The target is ClpS, a bacterial adaptor protein of the ATP-dependent Clp protease: MSTREKTSEDLLVDEKLVSQKEIVLYNDDVNTFDHVIETLIYACEHTPEQAEQCSLIVHYNGKCTVKTGPYNDLKPRCTMLLDAGLNAEII

The starting binder is a nanobody of 115 residues: QLQLVESGGGLVQAGGSMRLSCAASRNIKNLRMGWHRQAPGKQRELVAKIFGEWLKYADSVKGRFTISRDNTKNTVYLQMNSLKVEDTAVYYCAAFNMRTREEYWGQGTQVTVSS

Predicted structure:
Amino acid sequence: MSTREKTSEDLLVDEKLVSQKEIVLYNDDVNTFDHVIETLIYACEHTPEQAEQCSLIVHYNGKCTVKTGPYNDLKPRCTMLLDAGLNAEII
Amino acid sequence: QLQLVESGGGLVQAGGSMRLSCAASRNIKNLRMGWHRQAPGKQRELVAKIFGEWLKYADSVKGRFTISRDNTKNTVYLQMNSLKVEDTAVYYCAAFNMRTREEYWGQGTQVTVSS
Repeated sequence: MSTREKTSEDLLVDEKLVSQKEIVLYNDDVNTFDHVIETLIYACEHTPEQAEQCSLIVHYNGKCTVKTGPYNDLKPRCTMLLDAGLNAEII
Repeated sequence: QLQLVESGGGLVQAGGSMRLSCAASRNIKNLRMGWHRQAPGKQRELVAKIFGEWLKYADSVKGRFTISRDNTKNTVYLQMNSLKVEDTAVYYCAAFNMRTREEYWGQGTQVTVSS
């Protein structure tokens, strides 16, 4: 067995992998497609195409991962989704 | 606090074109902007809206109307081509702030399409 000593670049990669979280958006029967799309563009910085696709996935499949990244980046974005009346969480 | 003033309406013959302008009293870069219209005896309906690069049009105007914005002039435009008598309405400019959720409306401009 060999134990590879981590370099500073390896530590940065490991830190990034450990910090990866997801915002999941769940379907609801209250909000319009347009509202969901506009909110995803605002909160998650989606392109129009991404937001439209995610809104369809949420509608037909019940949920969609809408952003990934470290928790400190996702928390304000998830808060924006919740403030807009959407059902979202970080996992 | 945000004021919207529409201009450019008037009388036009069917098949003609007209451009509406909406001047905003403040920066509109981060606002969802749009045009709505209300014909006599009908409910107000969405015509077009723009947020960032996302555009949406009512089915009845697709291919004939174009919404655009000039953030340096704080102005939103509605280019209306191939106008029909059924496009006759008061056209309203609207703004929505996604962060504060405040909604703002202009006073409207009359568009009349004669046959």

Numbering runs sequentially along each chain, not by an antibody scheme. All structures and binding changes here are computed predictions, not observations.

The site on ClpS is helical, with acidic Asp34, Glu38 and Glu52 beside the more hydrophobic Ile37, Ile41, Tyr42 and Pro48. The binder meets it with Arg32 from CDR1, with Lys49, Phe51, Glu53, Trp54 and Lys56 from CDR2, and with Met98 from CDR3. Each variant is compared with the template, the best design so far.

## M98Y

Problem: Should we expect M98Y to boost binding?

Solution: No, expect a steep decline. Met98 lies against the target's Glu38, Thr39 and Tyr42. Tyrosine adds a hydrogen bond to Glu38 but leaves Thr39, and binder Arg32 loses its packing against Glu38. A rigid ring may fit less well than flexible methionine.

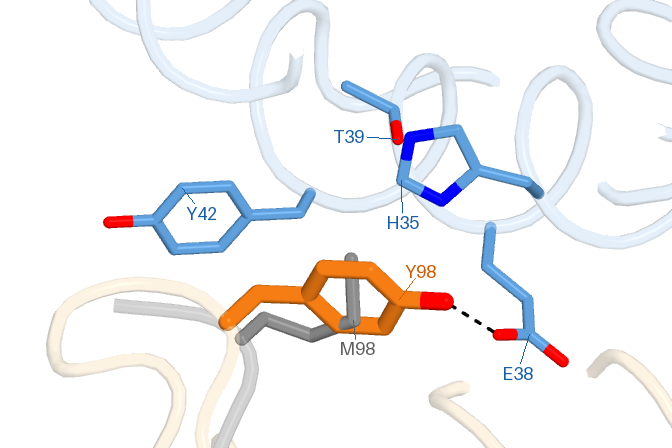
M98Y, with the old side chain gray, the new one orange, and target His35, Glu38, Thr39 and Tyr42 blue. Dashes in these pictures mark polar contacts in a single prediction; the text counts only contacts that most of the models share.

## R101Q

Problem: Would R101Q, in CDR3, make binding worse or better?

Solution: Better, by prediction. Arginine only grazes the target's His35, Asp83 and Ala84, whereas the shorter, neutral glutamine settles against Ala84, which may explain the gain. R101Q joins the template.

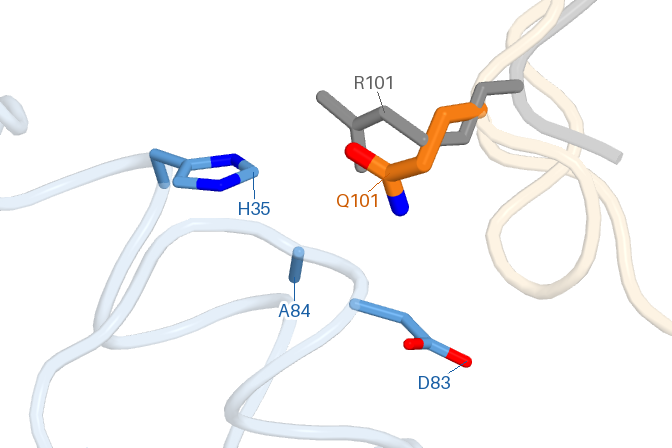
R101Q beside target His35, Asp83 and Ala84.

## Q101S

Problem: How should Q101S rank against the template?

Solution: Below it in predicted binding. Serine seems too short to reach the target's Ala84 as glutamine does, and binder Lys49 also loses its packing against target Asp34.

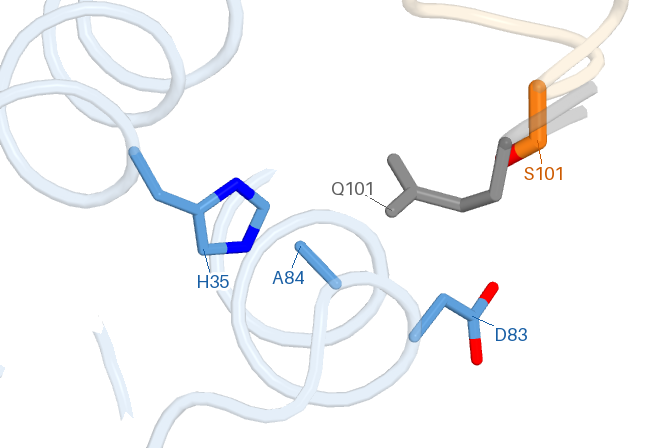
Q101S beside target His35, Asp83 and Ala84.

## F51R

Problem: Suppose F51R were present. Would the nanobody become a poorer binder?

Solution: Yes, a far poorer one in the model. Phe51 rests on the target's Glu38, Ile41 and Tyr42, and with arginine the binder cannot be placed reliably. Despite the nearby acid, this patch appears to need a hydrophobic partner.

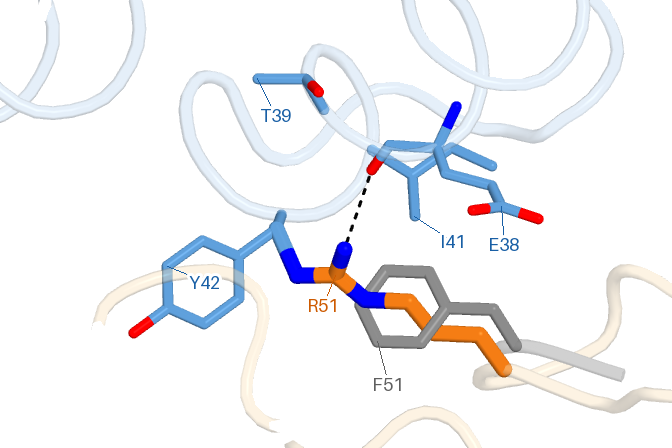
F51R with target Glu38, Ile41 and Tyr42.

## R99V

Problem: After R99V, in CDR3, does the nanobody bind more or less avidly?

Solution: Less avidly, the prediction suggests. Valine sits against the target's Tyr42, which arginine only brushes, so the contacts do not explain the decline.

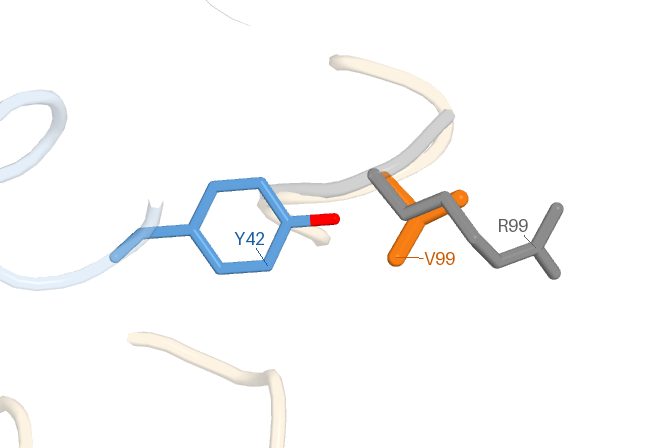
R99V near target Tyr42.

## N97D

Problem: Is binding preserved with N97D, in CDR3?

Solution: Preserved and improved, as modelled. Neither side chain keeps in contact with ClpS, but binder Asn30 and Arg99 now lean on target Tyr42. The new charge may act indirectly, by settling the loops. N97D is carried forward.

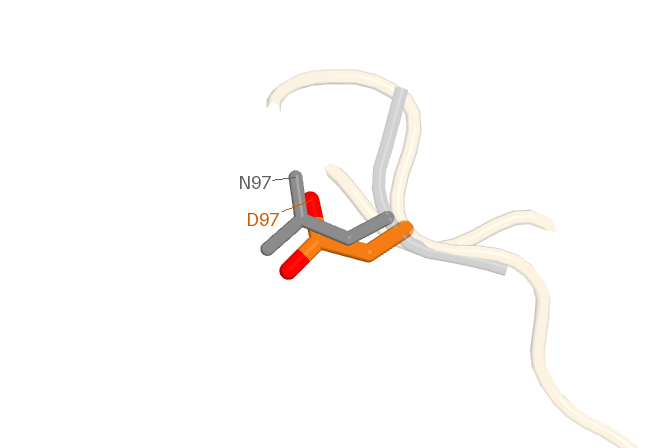
N97D, with no target residue near enough to draw.

## R99L

Problem: Should we expect R99L to strengthen binding?

Solution: No, expect a decline. In this template Arg99 rests against target Tyr42, which leucine hardly reaches. Valine makes that contact and also ranks lower, so added hydrophobicity may be the shared drawback.

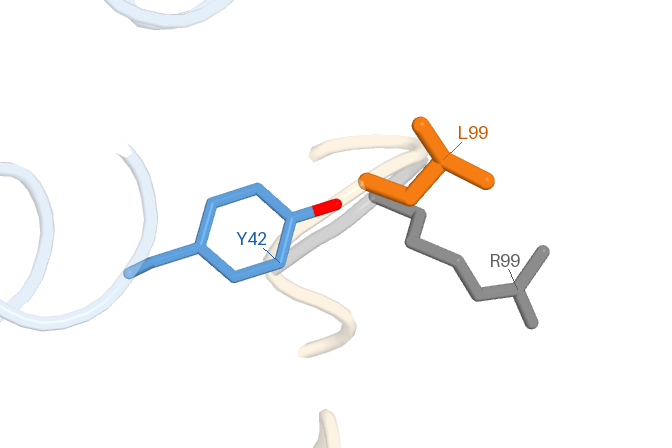
R99L near target Tyr42.

## M98F

Problem: Hypothetically, would M98F make binding worse or better?

Solution: Much worse, by prediction. Phenylalanine keeps methionine's contacts with target Glu38 and Tyr42 but not Thr39, and binder Asn30 comes away from Tyr42. Since it lacks tyrosine's hydroxyl, the ring itself is the likelier problem.

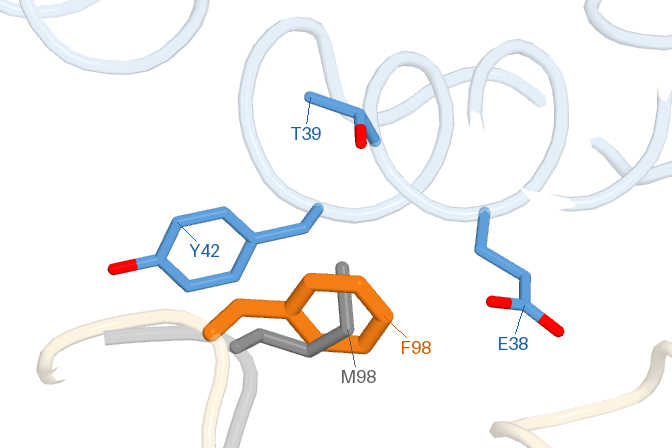
M98F with target Glu38, Thr39 and Tyr42.

## E53W

Problem: Where should E53W rank relative to the template?

Solution: Far below it in computed binding. Glu53 lies against target Pro48, while tryptophan only skims it, and binder Arg99 loses its hold on target Tyr42. The bulky indole may be hard to accommodate in this loop.

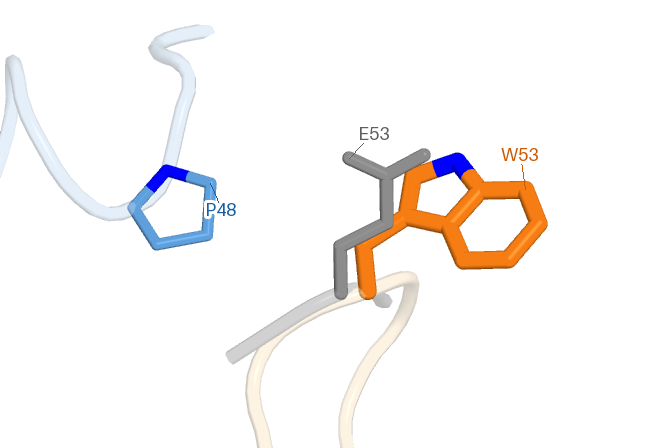
E53W near target Pro48.

## W54K

Problem: Suppose the nanobody carried W54K. Would it bind more poorly?

Solution: Yes, much more poorly in the model. Trp54 spans the target's Asp34, Ile37, Glu38, Ile41 and Pro48 and hydrogen-bonds to Glu52. Lysine yields no dependable bound arrangement, probably because a slender charged chain cannot replace the broad indole.

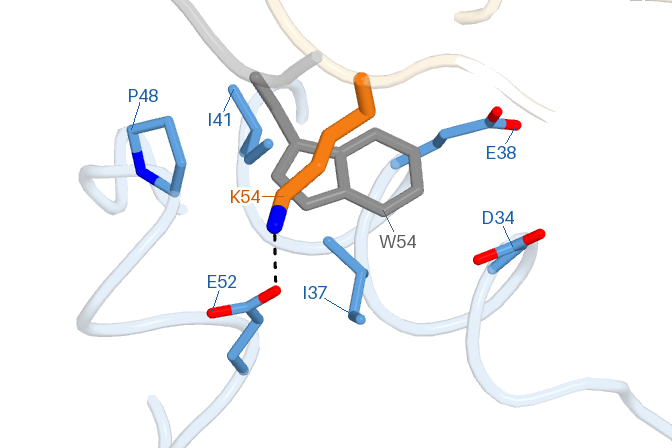
W54K among target Asp34, Ile37, Glu38, Ile41, Pro48 and Glu52.

## W54R

Problem: After W54R, is ClpS bound more or less avidly?

Solution: Far less avidly, the model suggests. Arginine forms salt bridges with target Asp34, Glu38 and Glu52 but gives up tryptophan's contacts with Ile41 and Pro48. Binder Lys49 loses its bridge to Glu38, and binder Arg32 and Lys56 lose packing. Charge pairing apparently cannot repay the lost nonpolar surface.

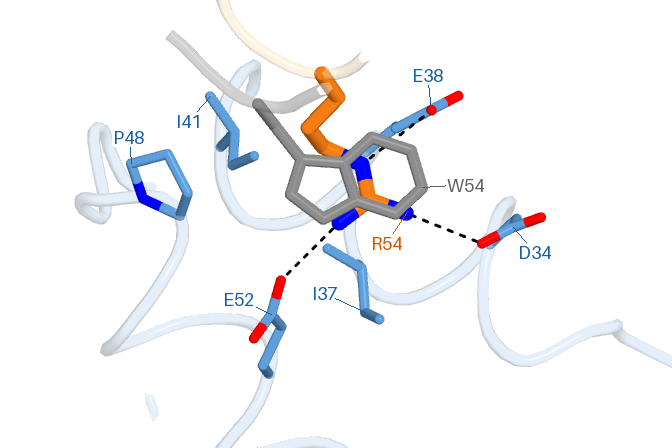
W54R among target Asp34, Ile37, Glu38, Ile41, Pro48 and Glu52.

## R99S

Problem: Is binding preserved in the R99S variant?

Solution: Yes, predicted binding is essentially preserved, and the template stays as it is. Serine gives up most of arginine's contact with target Tyr42, so that contact seems dispensable. Given valine and leucine, polarity may matter more here.

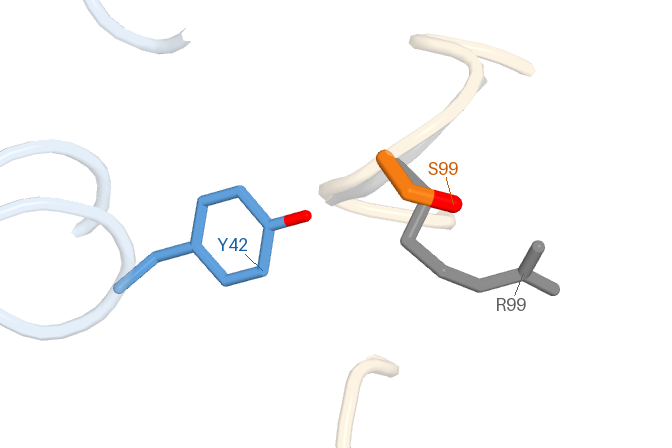
R99S near target Tyr42.

## K56Q

Problem: Should we expect a boost from K56Q?

Solution: No, expect binding to fall sharply. Lys56 forms a salt bridge with target Asp34, which neutral glutamine cannot do. The variant's placement on ClpS is uncertain, but the missing charge is a plausible cause.

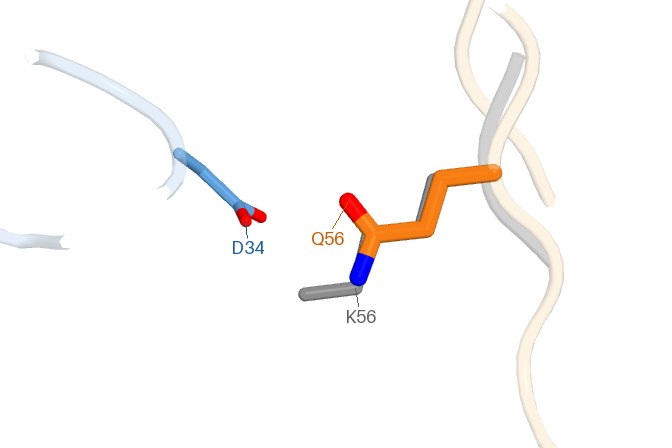
K56Q near target Asp34, with the variant laid onto the template's pose.

## W54M

Problem: Would W54M leave the nanobody worse or better at binding?

Solution: Far worse, as computed. Of tryptophan's target partners, methionine retains only Ile37 and Glu38. Binder Glu53 and Arg99 also slip from target Pro48 and Tyr42, respectively. Hydrophobicity alone seems insufficient without the indole's breadth and hydrogen bond.

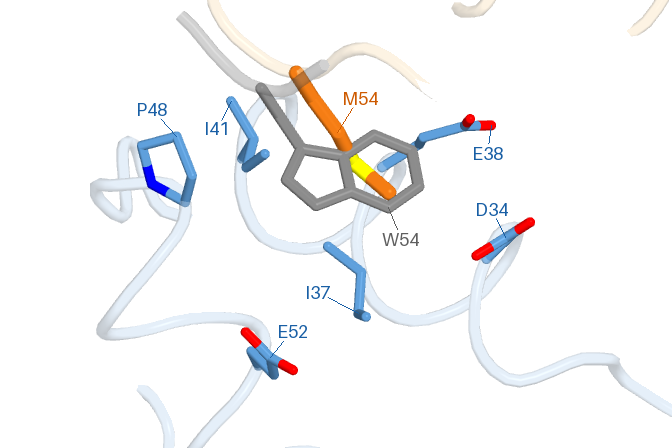
W54M among target Ile37, Glu38, Ile41, Pro48 and Glu52.

## K56H

Problem: How should K56H be ranked against the template?

Solution: Far below it in modelled binding. Histidine, shorter than lysine and mostly neutral, loses the bridge to target Asp34 and finds no lasting contact. As with glutamine, this points to a need for positive charge with enough reach.

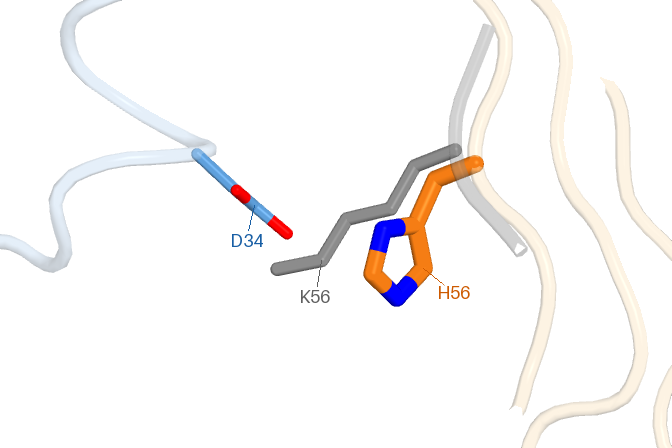
K56H near target Asp34.

## M98W

Problem: Suppose M98W were present. Would binding suffer?

Solution: Yes, severely, by prediction. Tryptophan keeps methionine's target partners, adds His35 and hydrogen-bonds to Glu38. Yet binder Asn30 leaves target Tyr42, and binder Gln101 leaves target Ala84. With target Thr39 still engaged, poor accommodation of a ring is the reading that best fits all three aromatic variants.

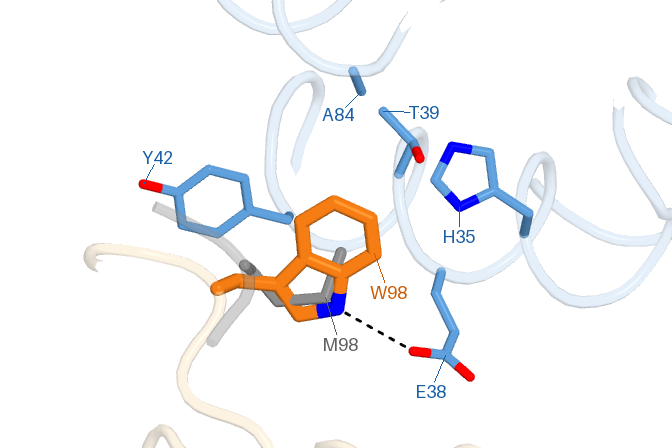
M98W with target His35, Glu38, Thr39, Tyr42 and Ala84.

## W54I

Problem: After W54I, does the nanobody bind more or less avidly?

Solution: Much less avidly, it is predicted, and no convincing complex emerges. Compact isoleucine cannot hydrogen-bond to target Glu52 and presumably covers too little of the surface beneath tryptophan.

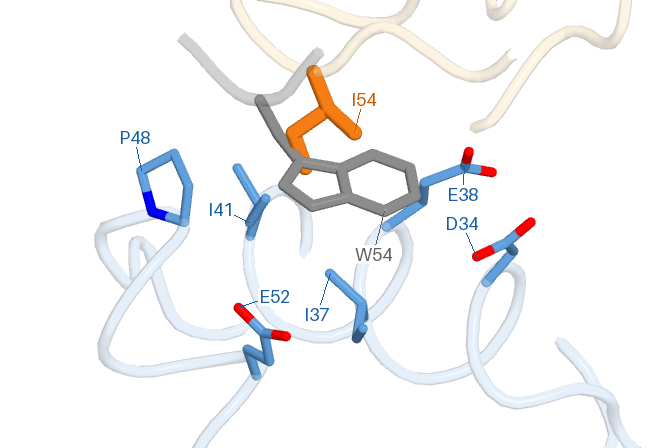
W54I among target Ile37, Glu38, Ile41, Pro48 and Glu52.

## R32S

Problem: Is binding preserved in the R32S variant?

Solution: Preserved and improved, in the model. A hydrogen bond from serine replaces arginine's packing and salt bridge with target Glu38. Binder Lys49 also loses its bridge to Glu38, and binder Arg99 its packing against target Tyr42. These contacts do not explain the gain, though a smaller side chain may ease crowding. R32S joins the template.

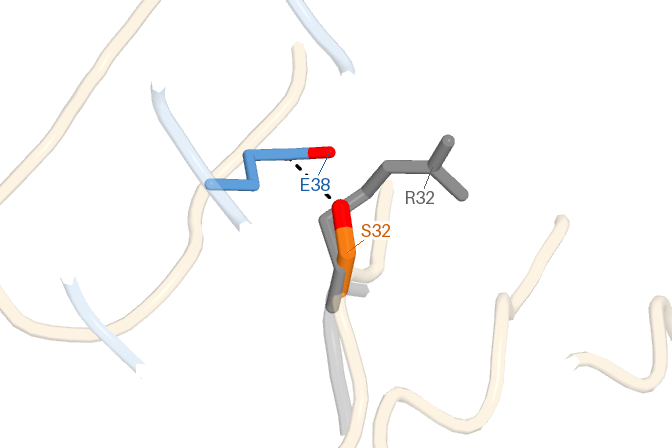
R32S near target Glu38.

## The resulting design

The best design combines R32S, N97D and R101Q and is predicted to bind far better than the starting nanobody, with a confidently modelled interface.

Its sequence is: QLQLVESGGGLVQAGGSMRLSCAASRNIKNLSMGWHRQAPGKQRELVAKIFGEWLKYADSVKGRFTISRDNTKNTVYLQMNSLKVEDTAVYYCAAFDMRTQEEYWGQGTQVTVSS

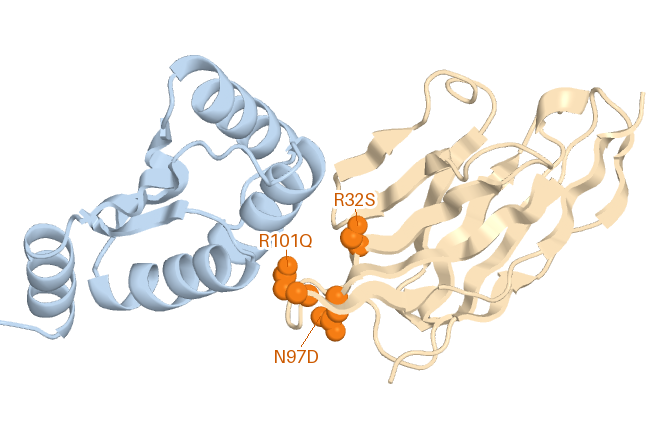
The final complex, with ClpS pale blue, the binder pale orange, and side chains that differ from the start as orange spheres.

## What ClpS wants from a binder

The predictions favor an aromatic core in CDR2. Binder Trp54 covers the target's Ile37, Ile41 and Pro48 while hydrogen-bonding to Glu52, and binder Phe51 lies over target Glu38, Ile41 and Tyr42. Beside them, binder Lys56 supplies a long, positive partner for target Asp34, as does Lys49, which no variant tests. Binder Glu53 is preferred to tryptophan against target Pro48.

In the binder's other loops, the predictions favor flexible methionine at 98, glutamine at 101 to reach target Ala84, aspartate at 97 and a polar residue at 99. At 32, a small hydrogen-bonding serine suits target Glu38 better than arginine does.

They argue against replacing the binder's Trp54, making position 51 positive or 56 neutral, and putting aromatic rings at 98 or hydrophobic side chains at 99. Although the site is acidic, extra salt bridges do not by themselves improve predicted binding, and fit appears to count for more.